# Side-chain swaps in an antibody Fv against Ribonuclease Z

The target is Ribonuclease Z from Bacteroidota: MKVTTKGHTIIIKDTEGNIVAFLEKINNQYNSFKEHNLILDISHDKSVDVKSITIFSDLAKKHKKEKKSLVLVAQDIDYNKVPASIIVVPTQLEAHDMIEMDEIERDLGF

The starting Fv, numbered sequentially along each chain, is: VH: QVQLQESGAGLVKPSETLSLTCGVAGGSLRGYALSWIRQPPGKGLEWIGEIFNLRRTNYNPSLKSRVTISVDTSKSQFSLKLSSVTAADTAVYYCAREDRPSDDTYQLDYWGQGTLVTVSS VL: DIQMTQSPSILSASVGDRVTITCRASQSTDTPVAWYQQKPGKAPTLVIYDDTILYSGVPSRFSGTESGTEFTLTISSLQPDDFATYYCQQDVLMVVTFGQGTKLEIK

Predicted structure:
Amino acid sequence: MKVTTKGHTIIIKDTEGNIVAFLEKINNQYNSFKEHNLILDISHDKSVDVKSITIFSDLAKKHKKEKKSLVLVAQDIDYNKVPASIIVVPTQLEAHDMIEMDEIERDLGF
Amino acid sequence: QVQLQESGAGLVKPSETLSLTCGVAGGSLRGYALSWIRQPPGKGLEWIGEIFNLRRTNYNPSLKSRVTISVDTSKSQFSLKLSSVTAADTAVYYCAREDRPSDDTYQLDYWGQGTLVTVSS
Amino acid sequence: DIQMTQSPSILSASVGDRVTITCRASQSTDTPVAWYQQKPGKAPTLVIYDDTILYSGVPSRFSGTESGTEFTLTISSLQPDDFATYYCQQDVLMVVTFGQGTKLEIK
């Protein structure tokens, strides 16, 4: 996996094409990530679909309890069938926009 | 061609606030990591912090309590304030920006020429 | 607590030499490294990014490698313009860190 930081957001990219192993690595290091907004970029993983992406549901719920945003980046999936606990967008730019909206809502108390 | 240029007072008294502005010509501020770096005379580079996408700040933990980075989009500028300065804050200060927004890498493509700020009574 | 250790601090070499500068992280972080060149009285300039990718306009005698916690910058045949100070840079968990620098000197 590849990890970068932009502002107060950590971007973690799956470079191996294995979202199960990717999620395991994130869970093993979660204490390093829990106080920050997260972008999980799985857009290069050709095997990703609505069924497989649900493995991120527990992580997404856990991160929401930390009052931080978690957004996945993935393409070629049916966004309408994704569980409500998972935020997924097609591009990293859209992921940053979603995080900015979430931060504004948190600052205002919504 | 993106060009960056630092401006501000070159002499600051101890305990006061260092204030610098970076003008950005030929390029945008939105969507970019905009950074401040300093270099004490004869020493290495020290990252001070960044502001990403006009709003999201990230500061060096050793300086965090004294640093504010902000943007003025109407002037195409971003600024550094470093409070409570001492002689240890004497350095050449650089502003920098990445070439294009990319979350796959982190590097500083464009740098200002640098400005020396001396902290002296 | 991740430290970037750059070696050597000073490197003396002649025109035509092959030189290698090493930057080592105290632990593996999965984060890309960049390399900068700085000449006296000038701002740093980008040489290598994403561990191995040559920045546009940089001569092909420059190259970068990555192996776990070790990152290298190599100049295959040193030219007079290459005598400068070199810095590695890594972004680790919200902290951008530069190596302490390597001054590449004539002889």

All structures and effects on binding described here are computed predictions, not measurements.

## Light M94F

With light M94F, the predicted association with the target improves. In CDR-L3, Met94 lies against target Thr5, His8, Ile10 and His36, and its backbone hydrogen-bonds to Thr5. Phenylalanine keeps all of this and also reaches target Gly7 and Thr9, suggesting that a broad ring fills the site more fully. Although heavy Glu50 and Asn53 lose their hydrogen bonds to the target, the mutant becomes the parent, the design on which further swaps are made.

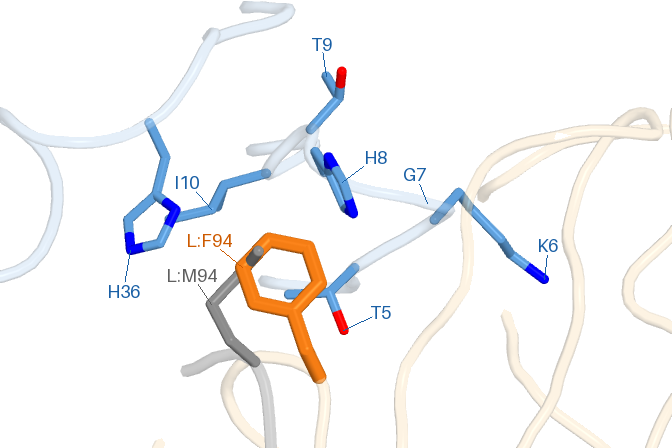
Light M94F beside target Thr5, His8, Ile10 and His36, with the old side chain gray, the new one orange and the target residues blue. Only one of the repeated predictions is pictured each time, with dashes for its possible hydrogen bonds; the discussion ignores those that don't recur across predictions.

## Heavy F52T

As a variant of the parent, heavy F52T is predicted to be a far weaker binder. Phe52 in CDR-H2 rests on target Lys6 and Gly7, a surface that the small, branched threonine probably cannot cover. The mutant cannot be placed reliably on the target, so its contacts are unknown. Phenylalanine stays.

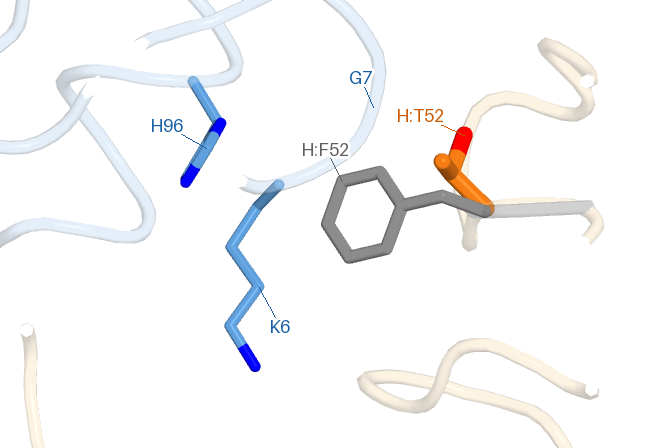
Heavy F52T, laid onto the parent's pose, with target Lys6, Gly7 and His96.

## Heavy R56E

Following heavy R56E, the target is expected to be bound better than by the parent. Both side chains at this CDR-H2 position lie against target Gly7 and His8, but glutamate gives up arginine's salt bridges to target Glu100 and Glu103 and puts a like charge near the latter.

The gain may come from neighboring residues: heavy Arg30 now pairs with target Glu100, and heavy Arg55 with target Glu103. Contacts also shift in CDR-H3, so the cause is uncertain. The swap is carried forward.

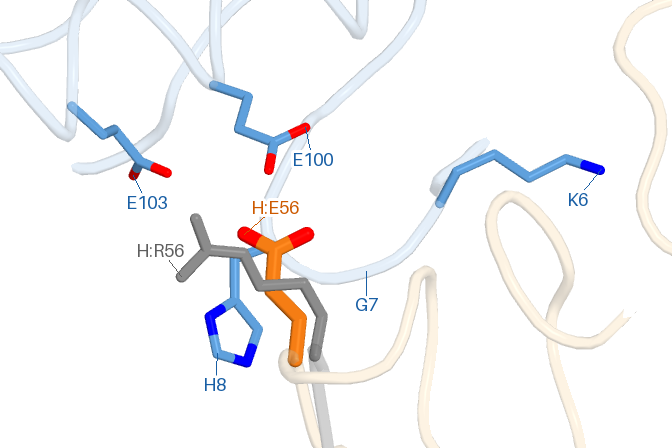
Heavy R56E with target Gly7, His8, Glu100 and Glu103.

## Heavy S102Y

With heavy S102Y, the modelled association improves. Ser102 in CDR-H3 has no lasting contact with the target, whereas tyrosine lies against the helical target residues Gln92, Leu93 and His96. The large ring plausibly covers surface beyond serine's reach. Elsewhere, light Asp51 gains a salt bridge to target Lys2, while heavy Arg30 loses its bridge to target Glu100. This mutant becomes the parent.

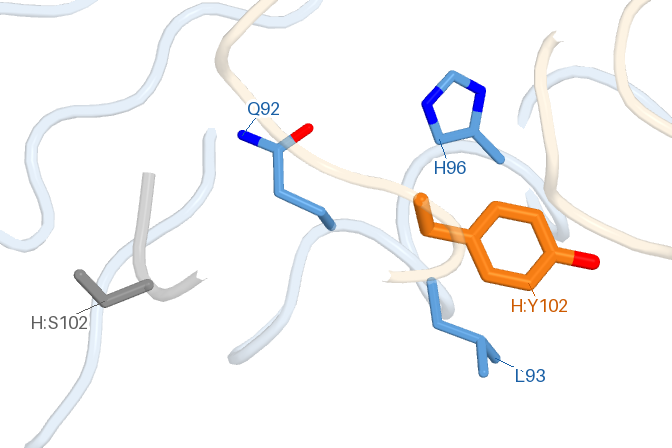
Heavy S102Y with target Gln92, Leu93 and His96, the old binder laid onto the new pose.

## Light D50K

Light D50K makes a weaker predicted binder than the parent. Asp50 in CDR-L2 holds target Lys2 through packing, a backbone hydrogen bond and a salt bridge. Lysine loses these and brings its positive charge close to target Lys13, apparently trading attraction for repulsion. The parent keeps aspartate.

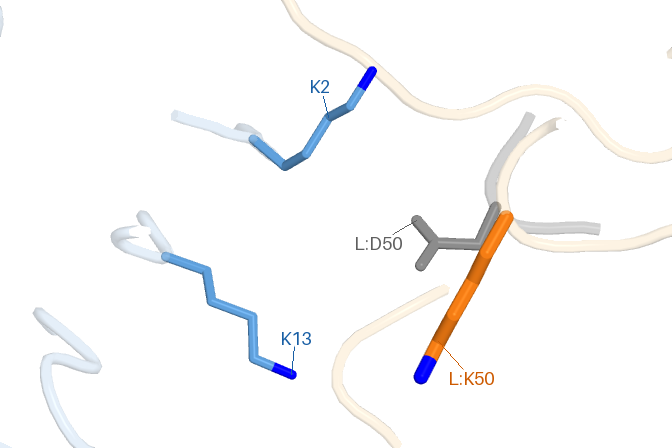
Light D50K with target Lys2 and Lys13.

## Light F94K

Following light F94K, the target is expected to be bound less well than by the parent. Lysine still touches target Thr5, His8 and His36, but loses Gly7, Thr9 and Ile10, along with the backbone hydrogen bond to Thr5. Methionine and phenylalanine both keep that bond and reach Ile10, so the site appears to prefer nonpolar bulk to a flexible chain with a charged tip. The swap is dropped.

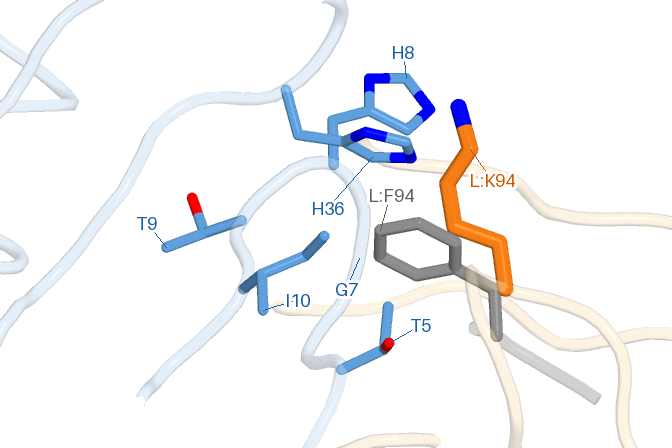
Light F94K with target Thr5, Gly7, His8, Thr9, Ile10 and His36.

## Light L93T

With light L93T, the predicted association holds about level. Leu93 in CDR-L3 only grazes target Thr5, Ile10 and Ser32, and threonine retains just a faint contact with Thr5. Unlike its neighbor light Phe94, this residue seems to have little interaction to lose. The parent is unchanged.

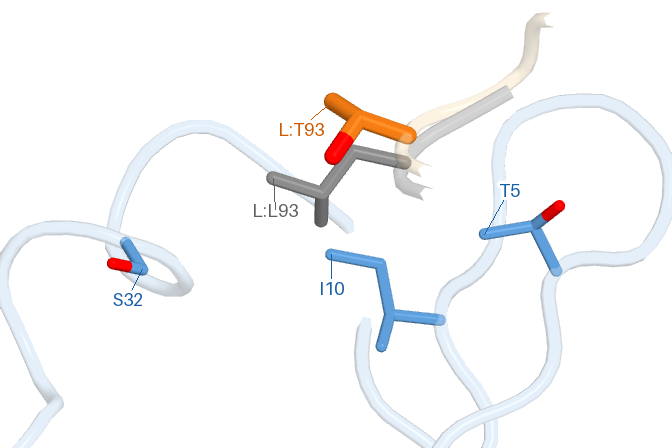
Light L93T with target Thr5, Ile10 and Ser32.

## Light D50L

As a variant of the parent, light D50L is computed to bind more weakly. Leucine gives up aspartate's hold on target Lys2 and finds no stable partner in its place. Since a neutral side chain also falls short here, repulsion is probably not the whole explanation for light D50K: the acid itself appears to matter. Aspartate stays.

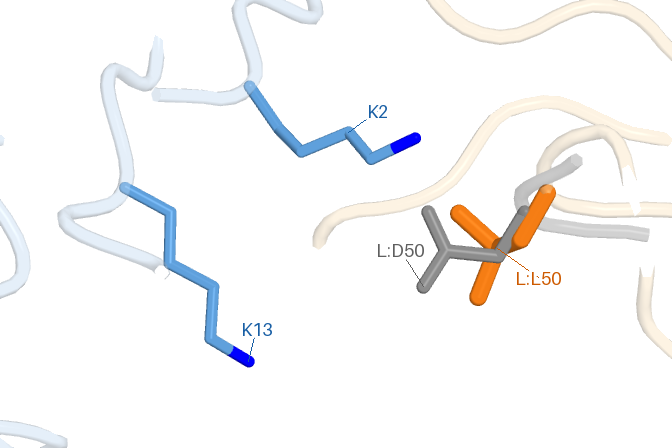
Light D50L with target Lys2 and Lys13.

## Heavy D103S

Following heavy D103S, the target is predicted to be bound better than by the parent. Despite its complementary charge, Asp103 in CDR-H3 only brushes target Lys6 and Ile11. Serine forms a hydrogen bond to Lys6, suggesting that a small, well-placed hydroxyl is worth more here than a loosely positioned acid. Heavy Asp104 loses a backbone hydrogen bond to target Thr4, but the mutant takes over as parent.

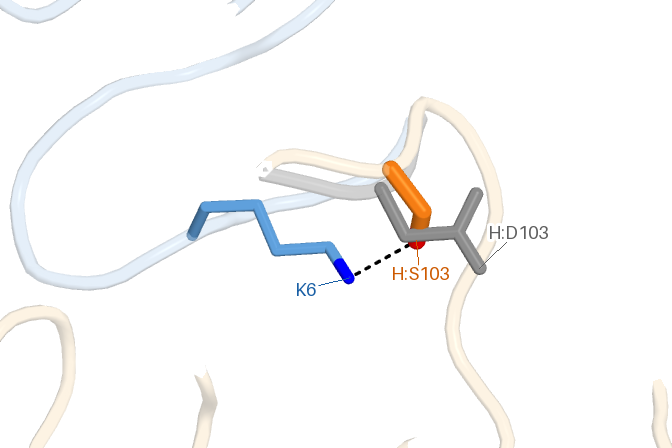
Heavy D103S beside target Lys6.

## Heavy D104S

With heavy D104S, the computed association is largely unchanged. Asp104 in CDR-H3 forms a salt bridge with target Lys13 but also sits near the acidic target Asp41. Serine removes both the attraction and the repulsion, stays against target Lys13 and Gln92, and makes a backbone hydrogen bond to target Thr4. These effects may roughly cancel, and the swap is not kept.

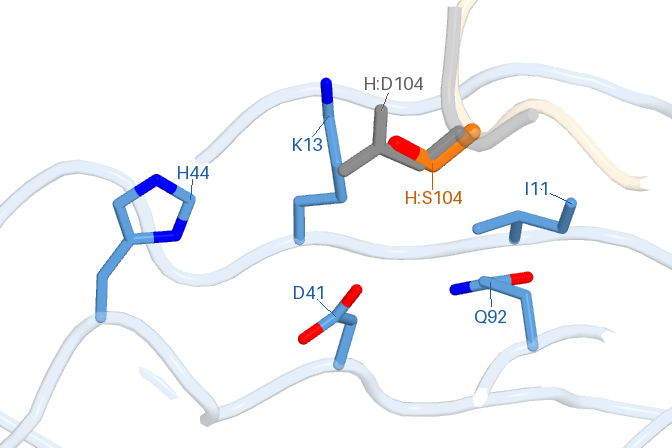
Heavy D104S with target Lys13, Asp41 and Gln92.

## Heavy R55K

Heavy R55K is predicted to be about as effective a binder as the parent. Arg55 in CDR-H2 makes a salt bridge to target Glu103, and lysine pairs instead with target Glu100, about a helical turn away. Exchanging one acidic partner for another looks like an even trade. The parent retains arginine.

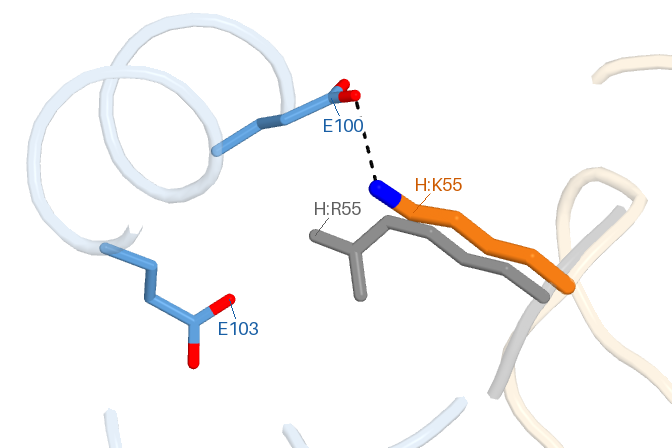
Heavy R55K with target Glu100 and Glu103.

## Heavy R55Y

Following heavy R55Y, the target is expected to be bound about as well as by the parent. Tyrosine loses the salt bridge to target Glu103 and makes no persistent contact of its own, while heavy Glu56 gains a hydrogen bond to the backbone of target His8. Either that bond compensates or the bridge contributes little. A positive charge seems optional here, though arginine remains in the parent.

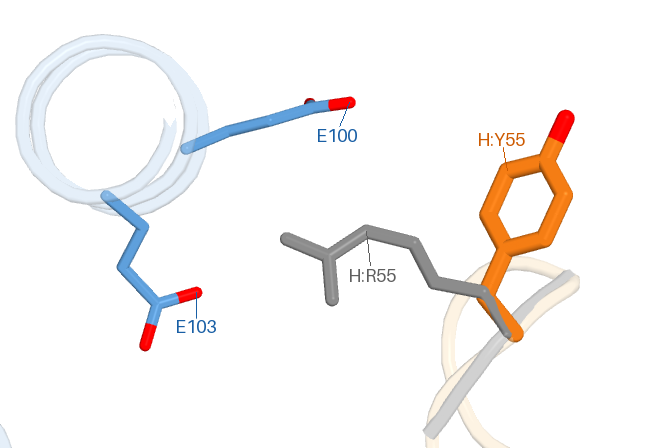
Heavy R55Y with target Glu100 and Glu103.

## Light D91Q

With light D91Q, the modelled association seems to hold. Asp91 in CDR-L3 hydrogen-bonds to target Thr5, and glutamine bonds to that residue's backbone while lying against it. Light Leu93 gains contacts with target Thr5 and Ile10, but light Phe94 loses touch with target Thr9. Either polar side chain apparently serves, and the parent stands.

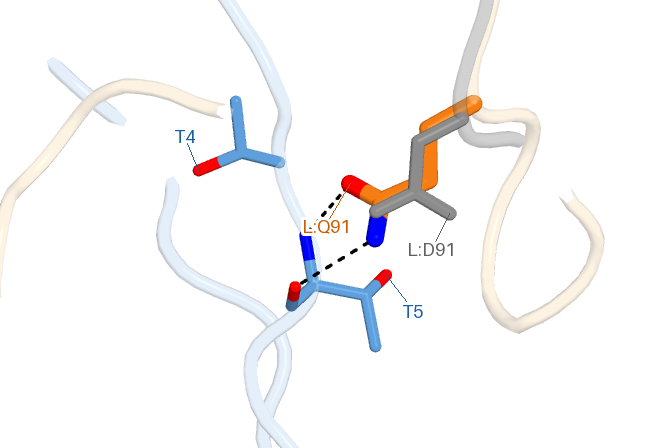
Light D91Q with target Thr4 and Thr5.

## Light P32S

As a variant of the parent, light P32S is a similarly effective binder by prediction. Pro32 in CDR-L1 sits against target Lys2 and Thr4, while serine only skims Lys2. New contacts may offset the loss, as light Thr31 meets target Val3 and light Asp91 bonds to the backbone of target Thr5. Proline is retained.

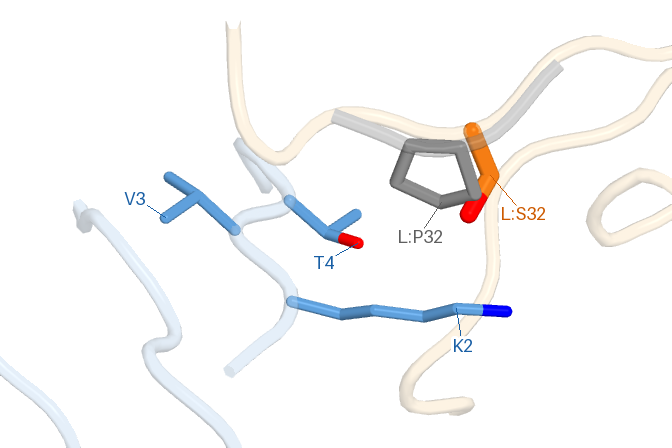
Light P32S with target Lys2, Val3 and Thr4.

## Heavy Y102E

Following heavy Y102E, the target is predicted to be bound far worse than by the parent. Tyrosine covers target Gln92, Leu93 and His96, whereas glutamate hardly reaches the first two and leaves His96 altogether. Backbone hydrogen bonds also rearrange along CDR-H3. Both serine and glutamate trail tyrosine, which points to the value of a ring against this helix, and a charge beside target Leu93 may carry an added cost. Tyrosine stays.

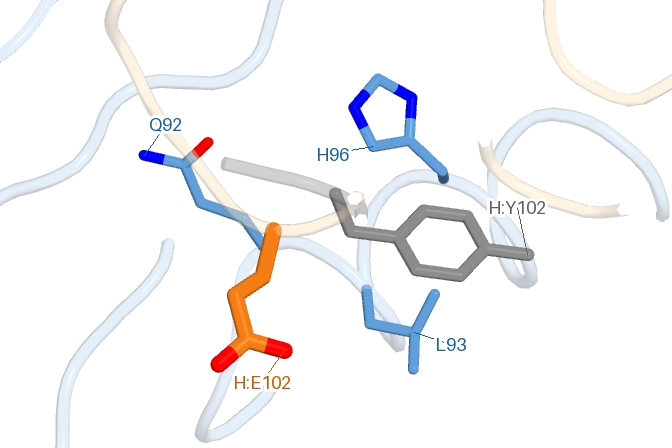
Heavy Y102E with target Gln92, Leu93 and His96.

## Heavy R56E/S102Y/D103S with light M94F

The best design of the series combines heavy R56E/S102Y/D103S with light M94F. It is predicted to bind far better than the starting Fv, and its interface is modelled with confidence.

Its sequence is: VH: QVQLQESGAGLVKPSETLSLTCGVAGGSLRGYALSWIRQPPGKGLEWIGEIFNLRETNYNPSLKSRVTISVDTSKSQFSLKLSSVTAADTAVYYCAREDRPYSDTYQLDYWGQGTLVTVSS VL: DIQMTQSPSILSASVGDRVTITCRASQSTDTPVAWYQQKPGKAPTLVIYDDTILYSGVPSRFSGTESGTEFTLTISSLQPDDFATYYCQQDVLFVVTFGQGTKLEIK

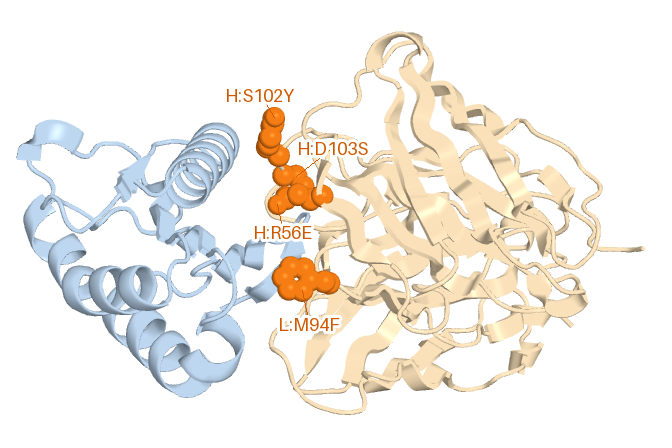
The whole complex, with the target pale blue, the binder pale orange and the side chains of heavy R56E/S102Y/D103S and light M94F as orange spheres.

## What the target wants from a binder

The predictions favor aromatic side chains at three positions: light Phe94 against target Thr5, Gly7 through Ile10 and His36, heavy Phe52 against target Lys6 and Gly7, and heavy Tyr102 against the target helix bearing Gln92, Leu93 and His96. They also favor an acid at light position 50, facing target Lys2 and Lys13, and a small hydrogen-bonding residue at heavy position 103, beside target Lys6. Glutamate is preferred to arginine at heavy position 56, perhaps through its effect on neighboring residues.

Heavy positions 55 and 104 and light positions 32, 91 and 93 tolerate the swaps tried, even where a salt bridge is lost. The changes to avoid, on these predictions, are replacing any of the three rings with a small polar or charged side chain, and putting a basic or nonpolar residue in place of light Asp50.